# Fitting a minibinder to a 23S rRNA dimethyltransferase

The target is the 23S rRNA (adenine-N6)-dimethyltransferase of Saccharopolyspora, an enzyme that methylates ribosomal RNA. The site centers on two of its strands and takes in the surrounding helices and loops.

Target sequence: MPTRRRSARDRARRELGQNFLVDRSAARGLVDLLDPTPAPVVELGAGRGALTRELVHSGRDITAVELDPRWADVLRGSFPQVRVVRCDMLDFRFPAAEHVVIGNLPFGITTAVTRRLLAERSWSQAVLLVQWDVARKRAGGGSQLNAQWAPWYEFRLHGRVPRALVPPGARGRRRRPGGAAPTAPAAAVPRRQRYQRFVEAVFTGRGRGLAEVVRAVTGCRVRGLPALPRDLPVEDWPRLYVETR

Starting binder, 63 residues: MVLIIRNKGSGIAEFESSSGKERYFNYKSPDEIELLNPNESDEEKEEIIKEGKEALEKYLKSL

Structure prediction before any mutation:
């Protein structure tokens, strides 16, 4: 191969290198959203290291997860203090000890990664750069995901970050993590899975509206319901669940 | 867009009281609970809440 002419990949890398310079304030802005604790950081989808570079300034312990072997090698060379794990983020084994998560998520797997994170117990905060449309539909106030998890997690949508941090055109594989293992009943048992199965049954059930689906799923007539499942405030889902037991 | 998720340390729980009734509560901590859809007297509610707090504390410690 002639060393004098570079491929389209080489030109794209140079443009992204310039984007690293432009992206530093955006990447710093994202890192600044992390709670200021000494907890270790897991970075999902580290890519070329734009967030990684800003994270190393924090002095925290960093694990960077990257599937692409080319970028994993670059990360190891550029940031010897960072533990780089070459892994699909959907298969990554999160630490058992308290940590925080930050990530620039590929468009196609945002929901799957979010569900994977919500099933873990040990992290205190996740800061995820996601596509605008996906963020509104999946984590907005009326979503199934928010309704299923709002008793345990707070979801917030925070302003825009420049698109230079979003990987161009990447399409992630759609996978859904399985639910957690069941538990034996005791005097008090948080019944997360029973509650979440109820929410799912109502969102996916047959019917032309919320009241009809609730009746079909539970056999109960409940008055005063809004027209659609997405119209029920997330804080009302536990009461609906209890009322229709 | 940035999605920020925080673990609240809260949740909902189902519990069987000493009288055998299934009760439900929201909790913010082992000490901060709200009984869902109560229909008992204030005295009965206080006893159910006390039992619920004790059961929840044991469960959370077992995690």
């Amino acid at each position: 191969m002639p060393t004098r002419r570079r491929s389209a990949r080489d030109r794209a890398r140079r443009e992204l290198g310039q984007n690293f310079l432009v992206d530093r304030s955006a990447a710093r802005g994202l890192v600044d959203l992390l709670d200021p604790t000494p907890a270790p950081v897991v970075e999902l989808g580290a890519g070329r290291g734009a967030l990684t570079r800003e994270l190393v300034h924090s002095g925290r312990d960093i694990t960077a997860v990257e599937l692409d072997p080319r970028w994993a090698d670059v990360l190891r060379g550029s940031f010897p203090q960072v533990r780089v794990v070459r892994c699909d983020m959907l298969d990554f084994r999160f630490p058992a000890a308290e940590h925080v998560v930050i990530g620039n998520l590929p468009f196609g797997i945002t929901t799957a990664v979010t569900r994977r994170l919500l099933a873990e117990r040990s992290w205190s905060q996740a800061v995820l750069l996601v596509q605008w449309d996906v963020a509104r539909k999946r984590a907005g106030g009326g979503s199934q995901l928010n309704a299923q998890w709002a008793p345990w997690y707070e979801f917030r949508l925070h302003g825009r970050v420049p698109r230079a941090l979003v990987p161009p055109g990447a399409r992630g594989r759609r996978r859904r993590p399985g639910g957690a293992a069941p538990t034996a009943p005791a005097a008090a048992v948080p019944r997360r899975q029973r509650y979440q199965r109820f929410v799912e049954a109502v969102f996916t059930g047959r019917g032309r509206g919320l009241a009809e689906v609730v009746r079909a799923v539970t056999g109960c007539r409940v008055r005063g319901l809004p027209a659609l499942p997405r119209d029920l405030p997330v804080e009302d889902w536990p009461r609906l669940y209890v009322e229709t037991r | 867009m940035v999605l920020i998720i925080r673990n609240k340390g809260s949740g909902i729980a189902e519990f069987e009281s000493s009288s055998g009734k299934e009760r439900y509560f929201n909790y913010k901590s082992p000490d901060e609970i709200e009984l869902l859809n109560p229909n008992e007297s204030d005295e009965e509610k206080e006893e159910i809440i006390k039992e619920g707090k004790e059961a929840l504390e044991k469960y959370l410690k077992s995690l």

All structures and binding outcomes here are computed, and none is measured. Each candidate is compared with the parent sequence, the best design up to that point. Mutated residues belong to the binder, and the residues they contact belong to the target unless noted.

## The strands and the chain's end

Candidate 1. What does I5→S + I12→L + N26→L do? I5, in the first strand, packs against target L118, W123, Y153 and F155. I12, in the second, meets P151, W152, Y195 and P238, while N26, in the third, grazes P238.

Prediction: Binding is essentially unchanged, and the parent sequence stays. The pose shifts and S5 loses the hydrophobic contacts. L12 trades target P238 for Y241, and L26 covers P151 and P238, so gains and losses may cancel.

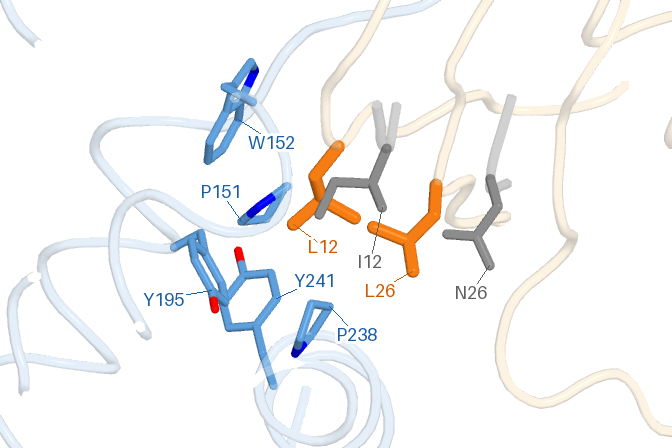
I12→L + N26→L near target P151, W152 and P238, with old side chains gray, new ones orange and target residues blue. These views use one predicted model apiece and draw its polar contacts as dashes; the text follows the consensus of the predictions, so the two can differ.

Candidate 2. How does F15→Q + L63→F fare? F15, in the second strand, has no lasting contact, and the terminal L63 only brushes target R121.

Prediction: Predicted affinity holds level, so neither mutation is kept. In a shifted pose, Q15 reaches target A188 and F63 finds no steady partner. Both positions appear peripheral here.

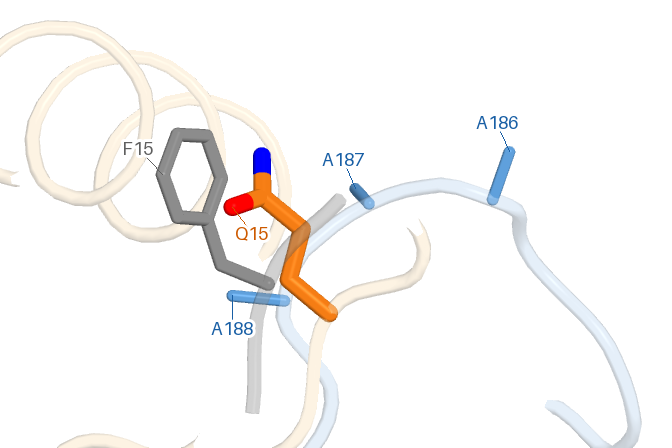
F15→Q beside target A186, A187 and A188.

Candidate 3. What follows from R6→F + L63→E? R6, in the first strand, forms a salt bridge with target D35 but lies near the positive R156. L63 grazes R121.

Prediction: Again predicted binding is about the same, and the parent sequence stands. F6 keeps the backbone hydrogen bond to target E154 and packs against Q125 and R156, while E63 makes no stable contact. New packing and less repulsion may offset the lost salt bridge.

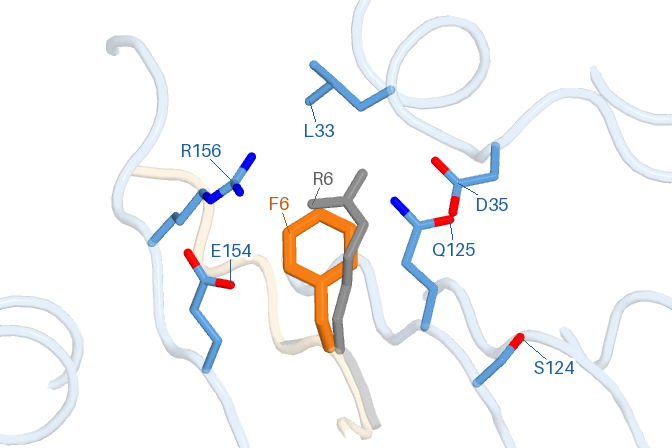
R6→F among target D35, Q125, E154 and R156.

## The helix and the flanking loops

Candidate 4. What is the effect of A13→F + Y59→H? A13, in the second strand, makes no steady contact, and Y59, in the helix, just reaches target A188.

Prediction: Predicted affinity increases, and this becomes the parent sequence. The pose shifts, F13 lies against target A188, V189 and P190, and H59 meets A188 and P190. Covering this nonpolar loop probably helps, though this comparison cannot divide the credit.

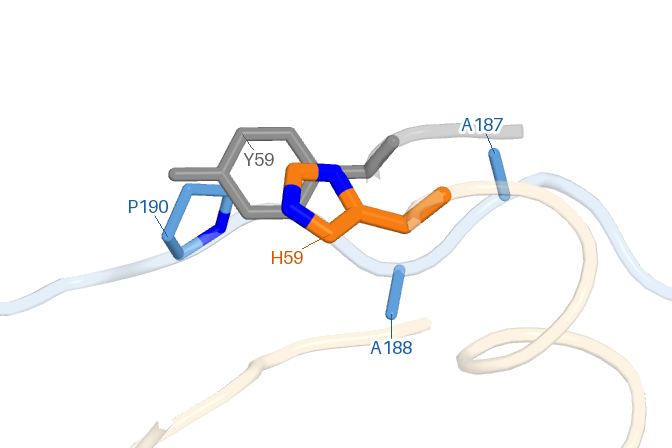
Y59→H beside target A187, A188 and P190.

Candidate 5. How does R6→K + S10→G + K50→E compare? R6 pairs with target D35, S10 at the start of the second strand lightly touches P151 and W152, and K50 in the helix has no regular partner.

Prediction: Predicted binding is improved, and all three mutations carry forward. K6 preserves the salt bridge, G10 hydrogen-bonds through its backbone to target W152, and E50 stays out of contact. Glycine's flexibility may ease the turn, but its effect is not isolated.

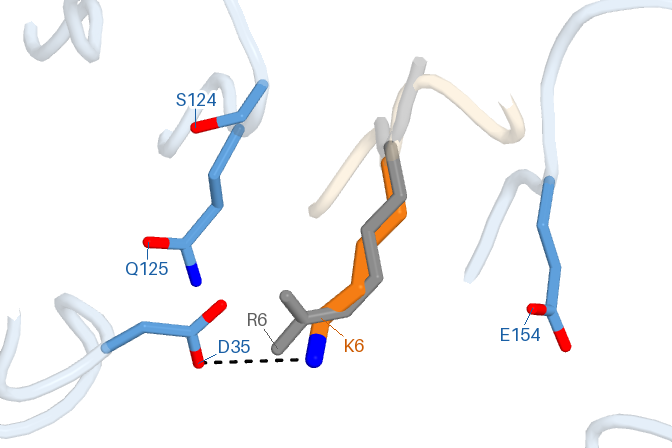
R6→K near target D35, Q125 and E154.

Candidate 6. What happens with P30→E + K53→E + K58→F? Neither P30, in a loop, nor K53, in the helix, has a steady contact. K58, also helical, hydrogen-bonds to the backbone of target P185 and packs against P185 and A187.

Prediction: Predicted affinity decreases, and the candidate is dropped. F58 retains the packing without the hydrogen bond, E53 only skims target R173 to R175, and E30 remains unengaged. The lost bond may matter, as may removing a loop-stiffening proline.

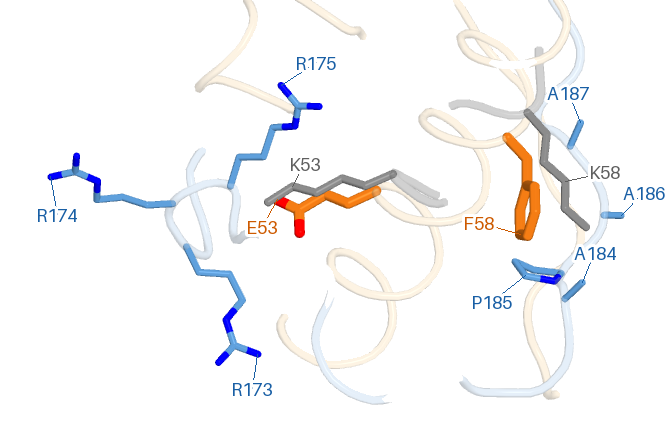
K58→F + K53→E with target R173 to R175 and A184 to A187.

## The paired strands and the arginines around them

Candidate 7. What does L3→M + E14→D change? L3, in the first strand, bonds to the backbone of target L128 and packs against R138. E14, in the second, bonds to the V189 backbone and forms a salt bridge with R191.

Prediction: Predicted binding is reduced, so the parent sequence is retained. M3 packs against target T114, V130 and A139 in place of R138, and D14 keeps glutamate's contacts. These contacts offer no clear explanation.

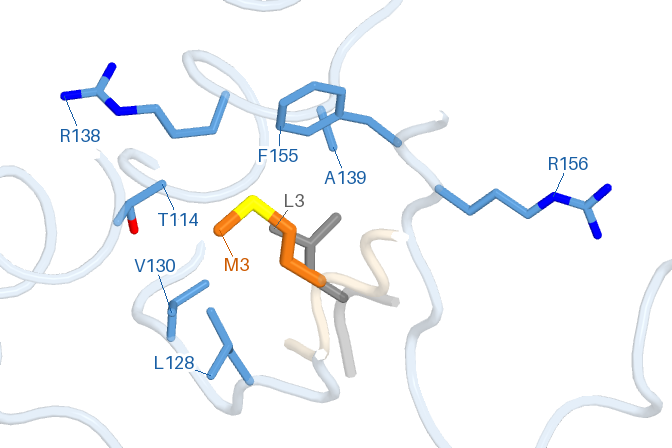
L3→M among target T114, L128, V130, R138 and A139.

Candidate 8. What about E14→S alone, which replaces the glutamate paired with target R191?

Prediction: This mutation increases predicted affinity and joins the parent sequence. S14 keeps the backbone bond to target V189 and hydrogen-bonds to R191. Binder E22 now forms a salt bridge with R191, and binder N37 gains a bond to the R239 backbone. A small, neutral side chain seems to let the arginine engage both S14 and E22.

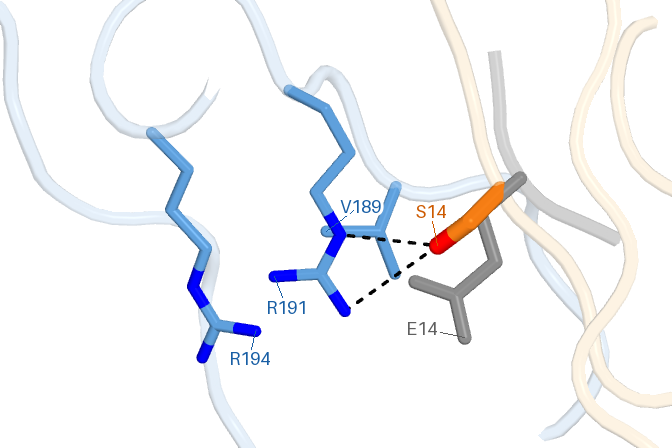
E14→S with target V189, R191 and R194.

Candidate 9. How does I5→T + S14→G + F15→Y perform? I5 packs against target W123, Y153 and F155, S14 hydrogen-bonds to R191, and F15 grazes A188.

Prediction: Predicted affinity decreases sharply, and nothing is kept. T5 holds the same contacts and Y15 packs against target P185 and A188, but G14 cannot make serine's bond to R191. Binder N37 also loses R239. Glycine may loosen the strand, though the other mutations could contribute.

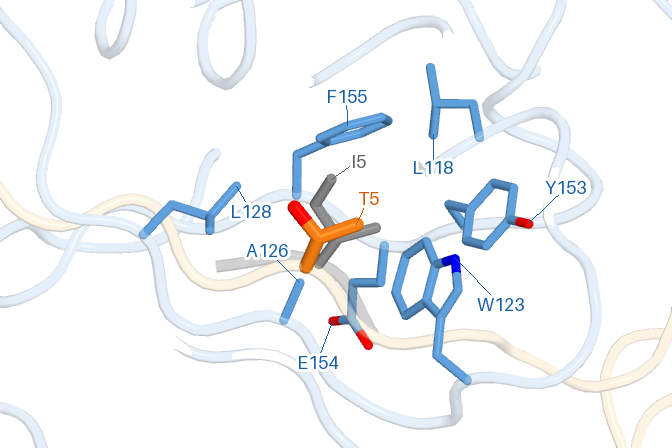
I5→T against target W123, Y153 and F155.

Candidate 10. What does N37→Y do by itself? This loop asparagine hydrogen-bonds to the backbone of target R239 and packs against R239 and V242.

Prediction: With tyrosine, predicted binding is reduced, so N37 stays. Y37 touches target V242 and E243 but loses R239 altogether. The ring may be too bulky to settle where asparagine sits.

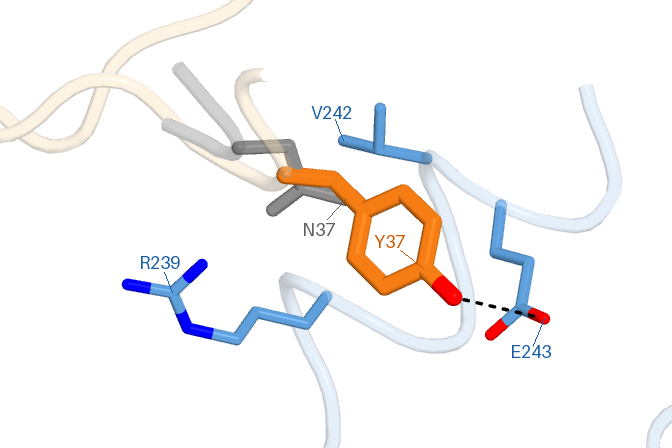
N37→Y beside target R239, V242 and E243.

Candidate 11. What comes of K6→E + N37→V? K6 pairs with target D35 and packs against Q125, while N37 contacts R239 and V242.

Prediction: There is no real change in predicted binding, and the parent sequence remains. E6 sits near the like-charged target D35 but forms a salt bridge with R156, so either charge can find a partner. V37 packs against R239, V242 and E243, suggesting that a compact side chain can manage without the hydrogen bond.

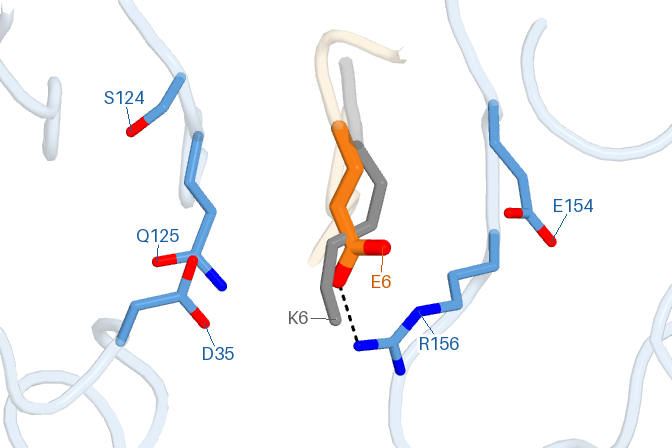
K6→E with target D35 and R156.

Candidate 12. How does I4→V + K8→R + S14→D fare? I4 packs against target L33. K8, just past the first strand, bonds to the A150 and W152 backbones and lies against W152 and Y153. S14 bonds to R191.

Prediction: Predicted binding is greatly reduced, and the candidate is discarded. V4 loses target L33, while R8 adds contacts with Y153 and E154. D14 forms a salt bridge with R191, and binder E22 switches to R245. This fits the idea that an acid at position 14 competes with E22, without proving it.

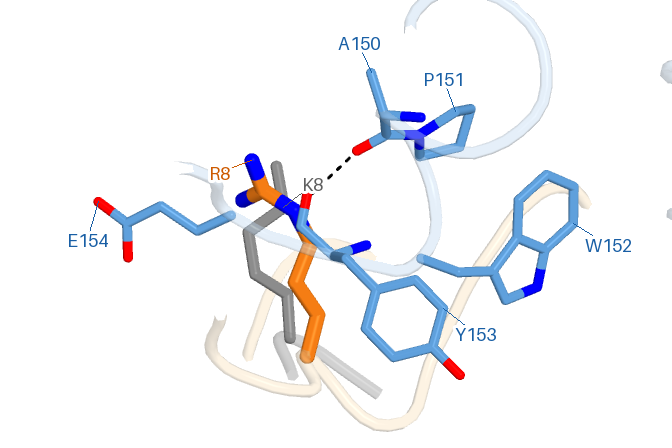
K8→R beside target A150, W152, Y153 and E154.

## The first strand and its surroundings

Candidate 13. What is the result of I5→E + K6→I + N7→K? I5 sits against target W123, Y153 and F155, and K6 pairs with D35. N7 bonds to the R121, W123 and S124 backbones and packs against W123, S124 and Y153.

Prediction: Predicted affinity decreases, leaving the parent sequence in place. The strand slips by one residue: I6 takes over the aromatic patch, K7 pairs with target D35, and E5 lands near that same acid. The patch apparently selects the hydrophobic residue even at the cost of shifting the strand.

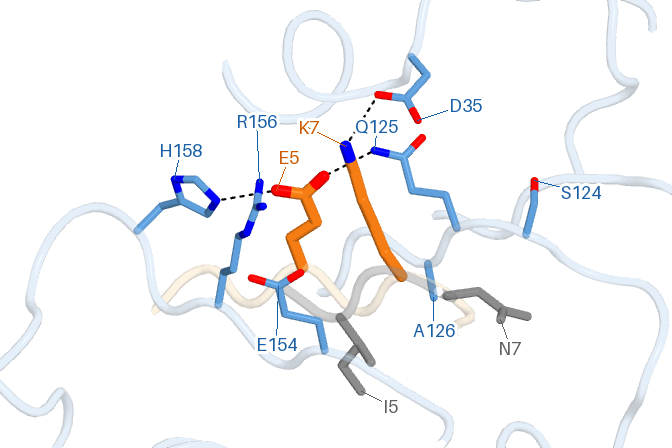
I5→E + N7→K with target D35, Q125, E154 and R156.

Candidate 14. What does L3→K + E22→Y bring? L3 packs against target R138 and F155, and E22, in the third strand, forms the salt bridge with R191.

Prediction: A large decrease in predicted affinity rules this candidate out. No reliable binding pose emerges, so its contacts are unknown. A positive charge in a largely nonpolar spot near target R138 could be responsible, as could the missing salt bridge.

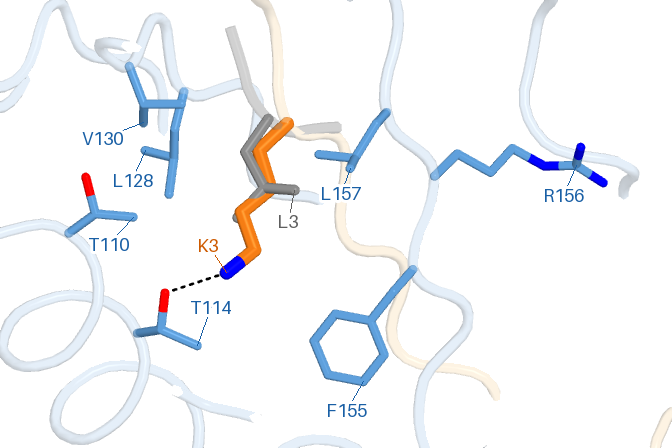
L3→K near target T114, L128, V130 and F155.

## The helix, the aromatic patch and the third strand

Candidate 15. What happens when H59→Y restores the original helix residue? H59 rests against target A188 and P190.

Prediction: Predicted binding is effectively unchanged, and H59 is kept. Y59 makes the same contacts, so either ring seems to serve. This points to A13→F as the likelier source of the gain in candidate 4.

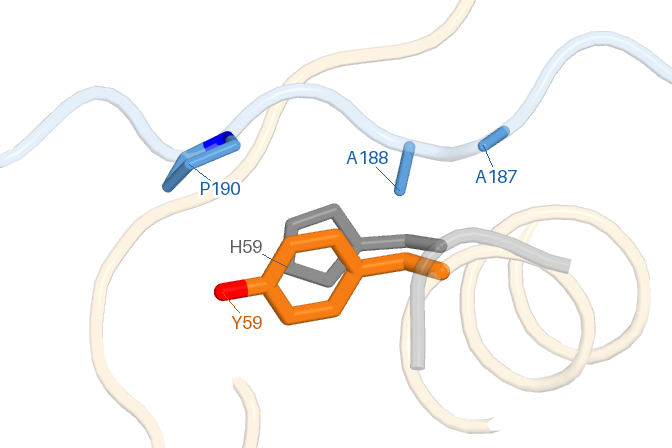
H59→Y beside target A187, A188 and P190.

Candidate 16. How does I5→V + K8→L compare? I5 fills the target's aromatic patch, and K8 bonds to the A150 and W152 backbones while packing against W152 and Y153.

Prediction: Predicted affinity stays about level, and neither mutation is adopted. V5 still reaches target W123, Y153 and F155. L8 loses the A150 bond but retains the rest, suggesting that lysine's hydrocarbon stem matters more than its charge.

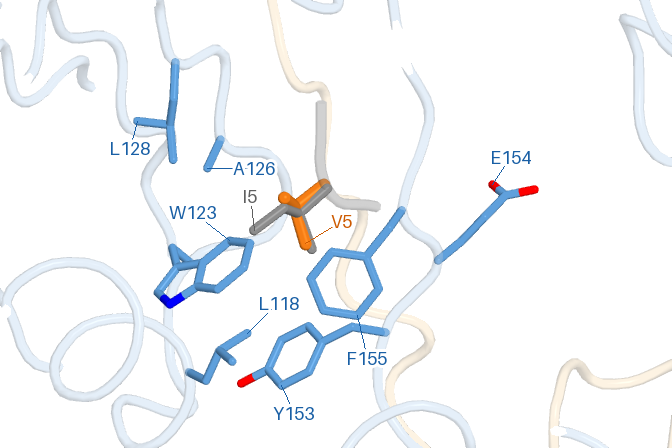
I5→V against target W123, Y153 and F155.

Candidate 17. What follows from I5→S + E22→I? I5 lies against target W123, Y153 and F155, and E22 pairs with R191.

Prediction: Predicted binding is severely reduced, and the parent sequence stands. The complex cannot be modelled with confidence. Serine at position 5 is tolerated in candidate 1, whereas both candidates that replace E22 lose a reliable pose. That casts suspicion on the salt bridge, although E22 is never mutated alone.

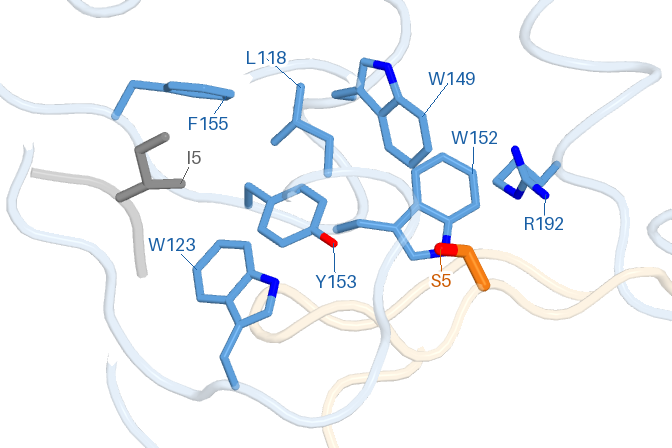
I5→S laid onto the parent sequence's pose, near target L118, W123, Y153 and F155.

Candidate 18. What does N7→Y + N26→L do? N7 bonds to the backbones of target R121, W123 and S124 and packs against W123, S124 and Y153. N26 only brushes P151.

Prediction: Predicted affinity increases, and both mutations are kept. Y7 gives up target R121 and W123 but holds S124 and Y153. L26 covers P151 and P238, while binder I12 moves off those prolines toward R191 and Y241. Better nonpolar packing is a plausible cause, but neither mutation is tested alone, and L26 also appears in the neutral candidate 1.

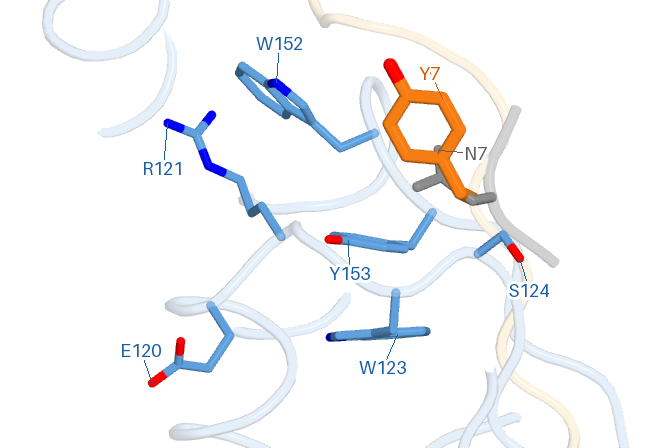
N7→Y near target R121, W123, S124 and Y153.

## The whole interface

Candidate 18 is the best design overall, with predicted binding greatly improved over the start and a confidently modelled interface. It carries R6→K + N7→Y + S10→G + A13→F + E14→S + N26→L + K50→E + Y59→H.

Final binder: MVLIIKYKGGGIFSFESSSGKERYFLYKSPDEIELLNPNESDEEKEEIIEEGKEALEKHLKSL

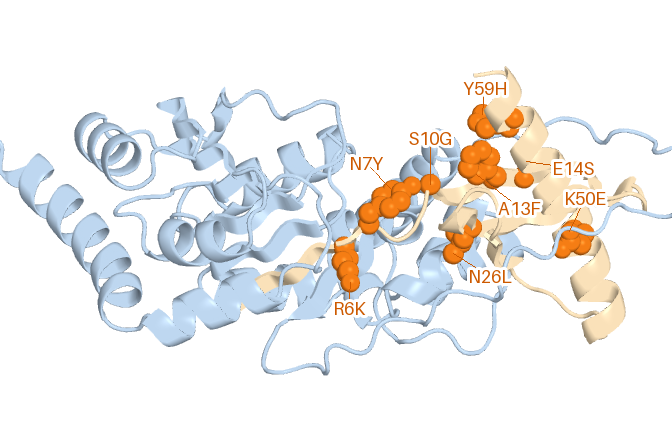
The final complex, with the target pale blue, the binder pale orange and side chains that differ from the start as orange spheres.

The predictions favor a first strand that pairs by backbone hydrogen bonds with target strands on both sides. Its positions 1 to 5 are hydrophobic, with isoleucine or valine at 5 against target W123, Y153 and F155. Position 6 accepts either charge or a ring, and position 8 suits a side chain with a hydrocarbon stem.

Along the target loop from A188 to R191, they favor phenylalanine at binder position 13, serine at 14 and glutamate at 22, with histidine or tyrosine at 59. The best design also has tyrosine at 7, glycine at 10, leucine at 26 over target P151 and P238, a compact residue at 37 and lysine at 58.

Tyrosine at 37 and glutamate at 14 are disfavored in direct comparisons. On the less certain evidence of combined mutations, the predictions also argue against a charge at 3 or 5, glycine or aspartate at 14, and giving up the glutamate at 22.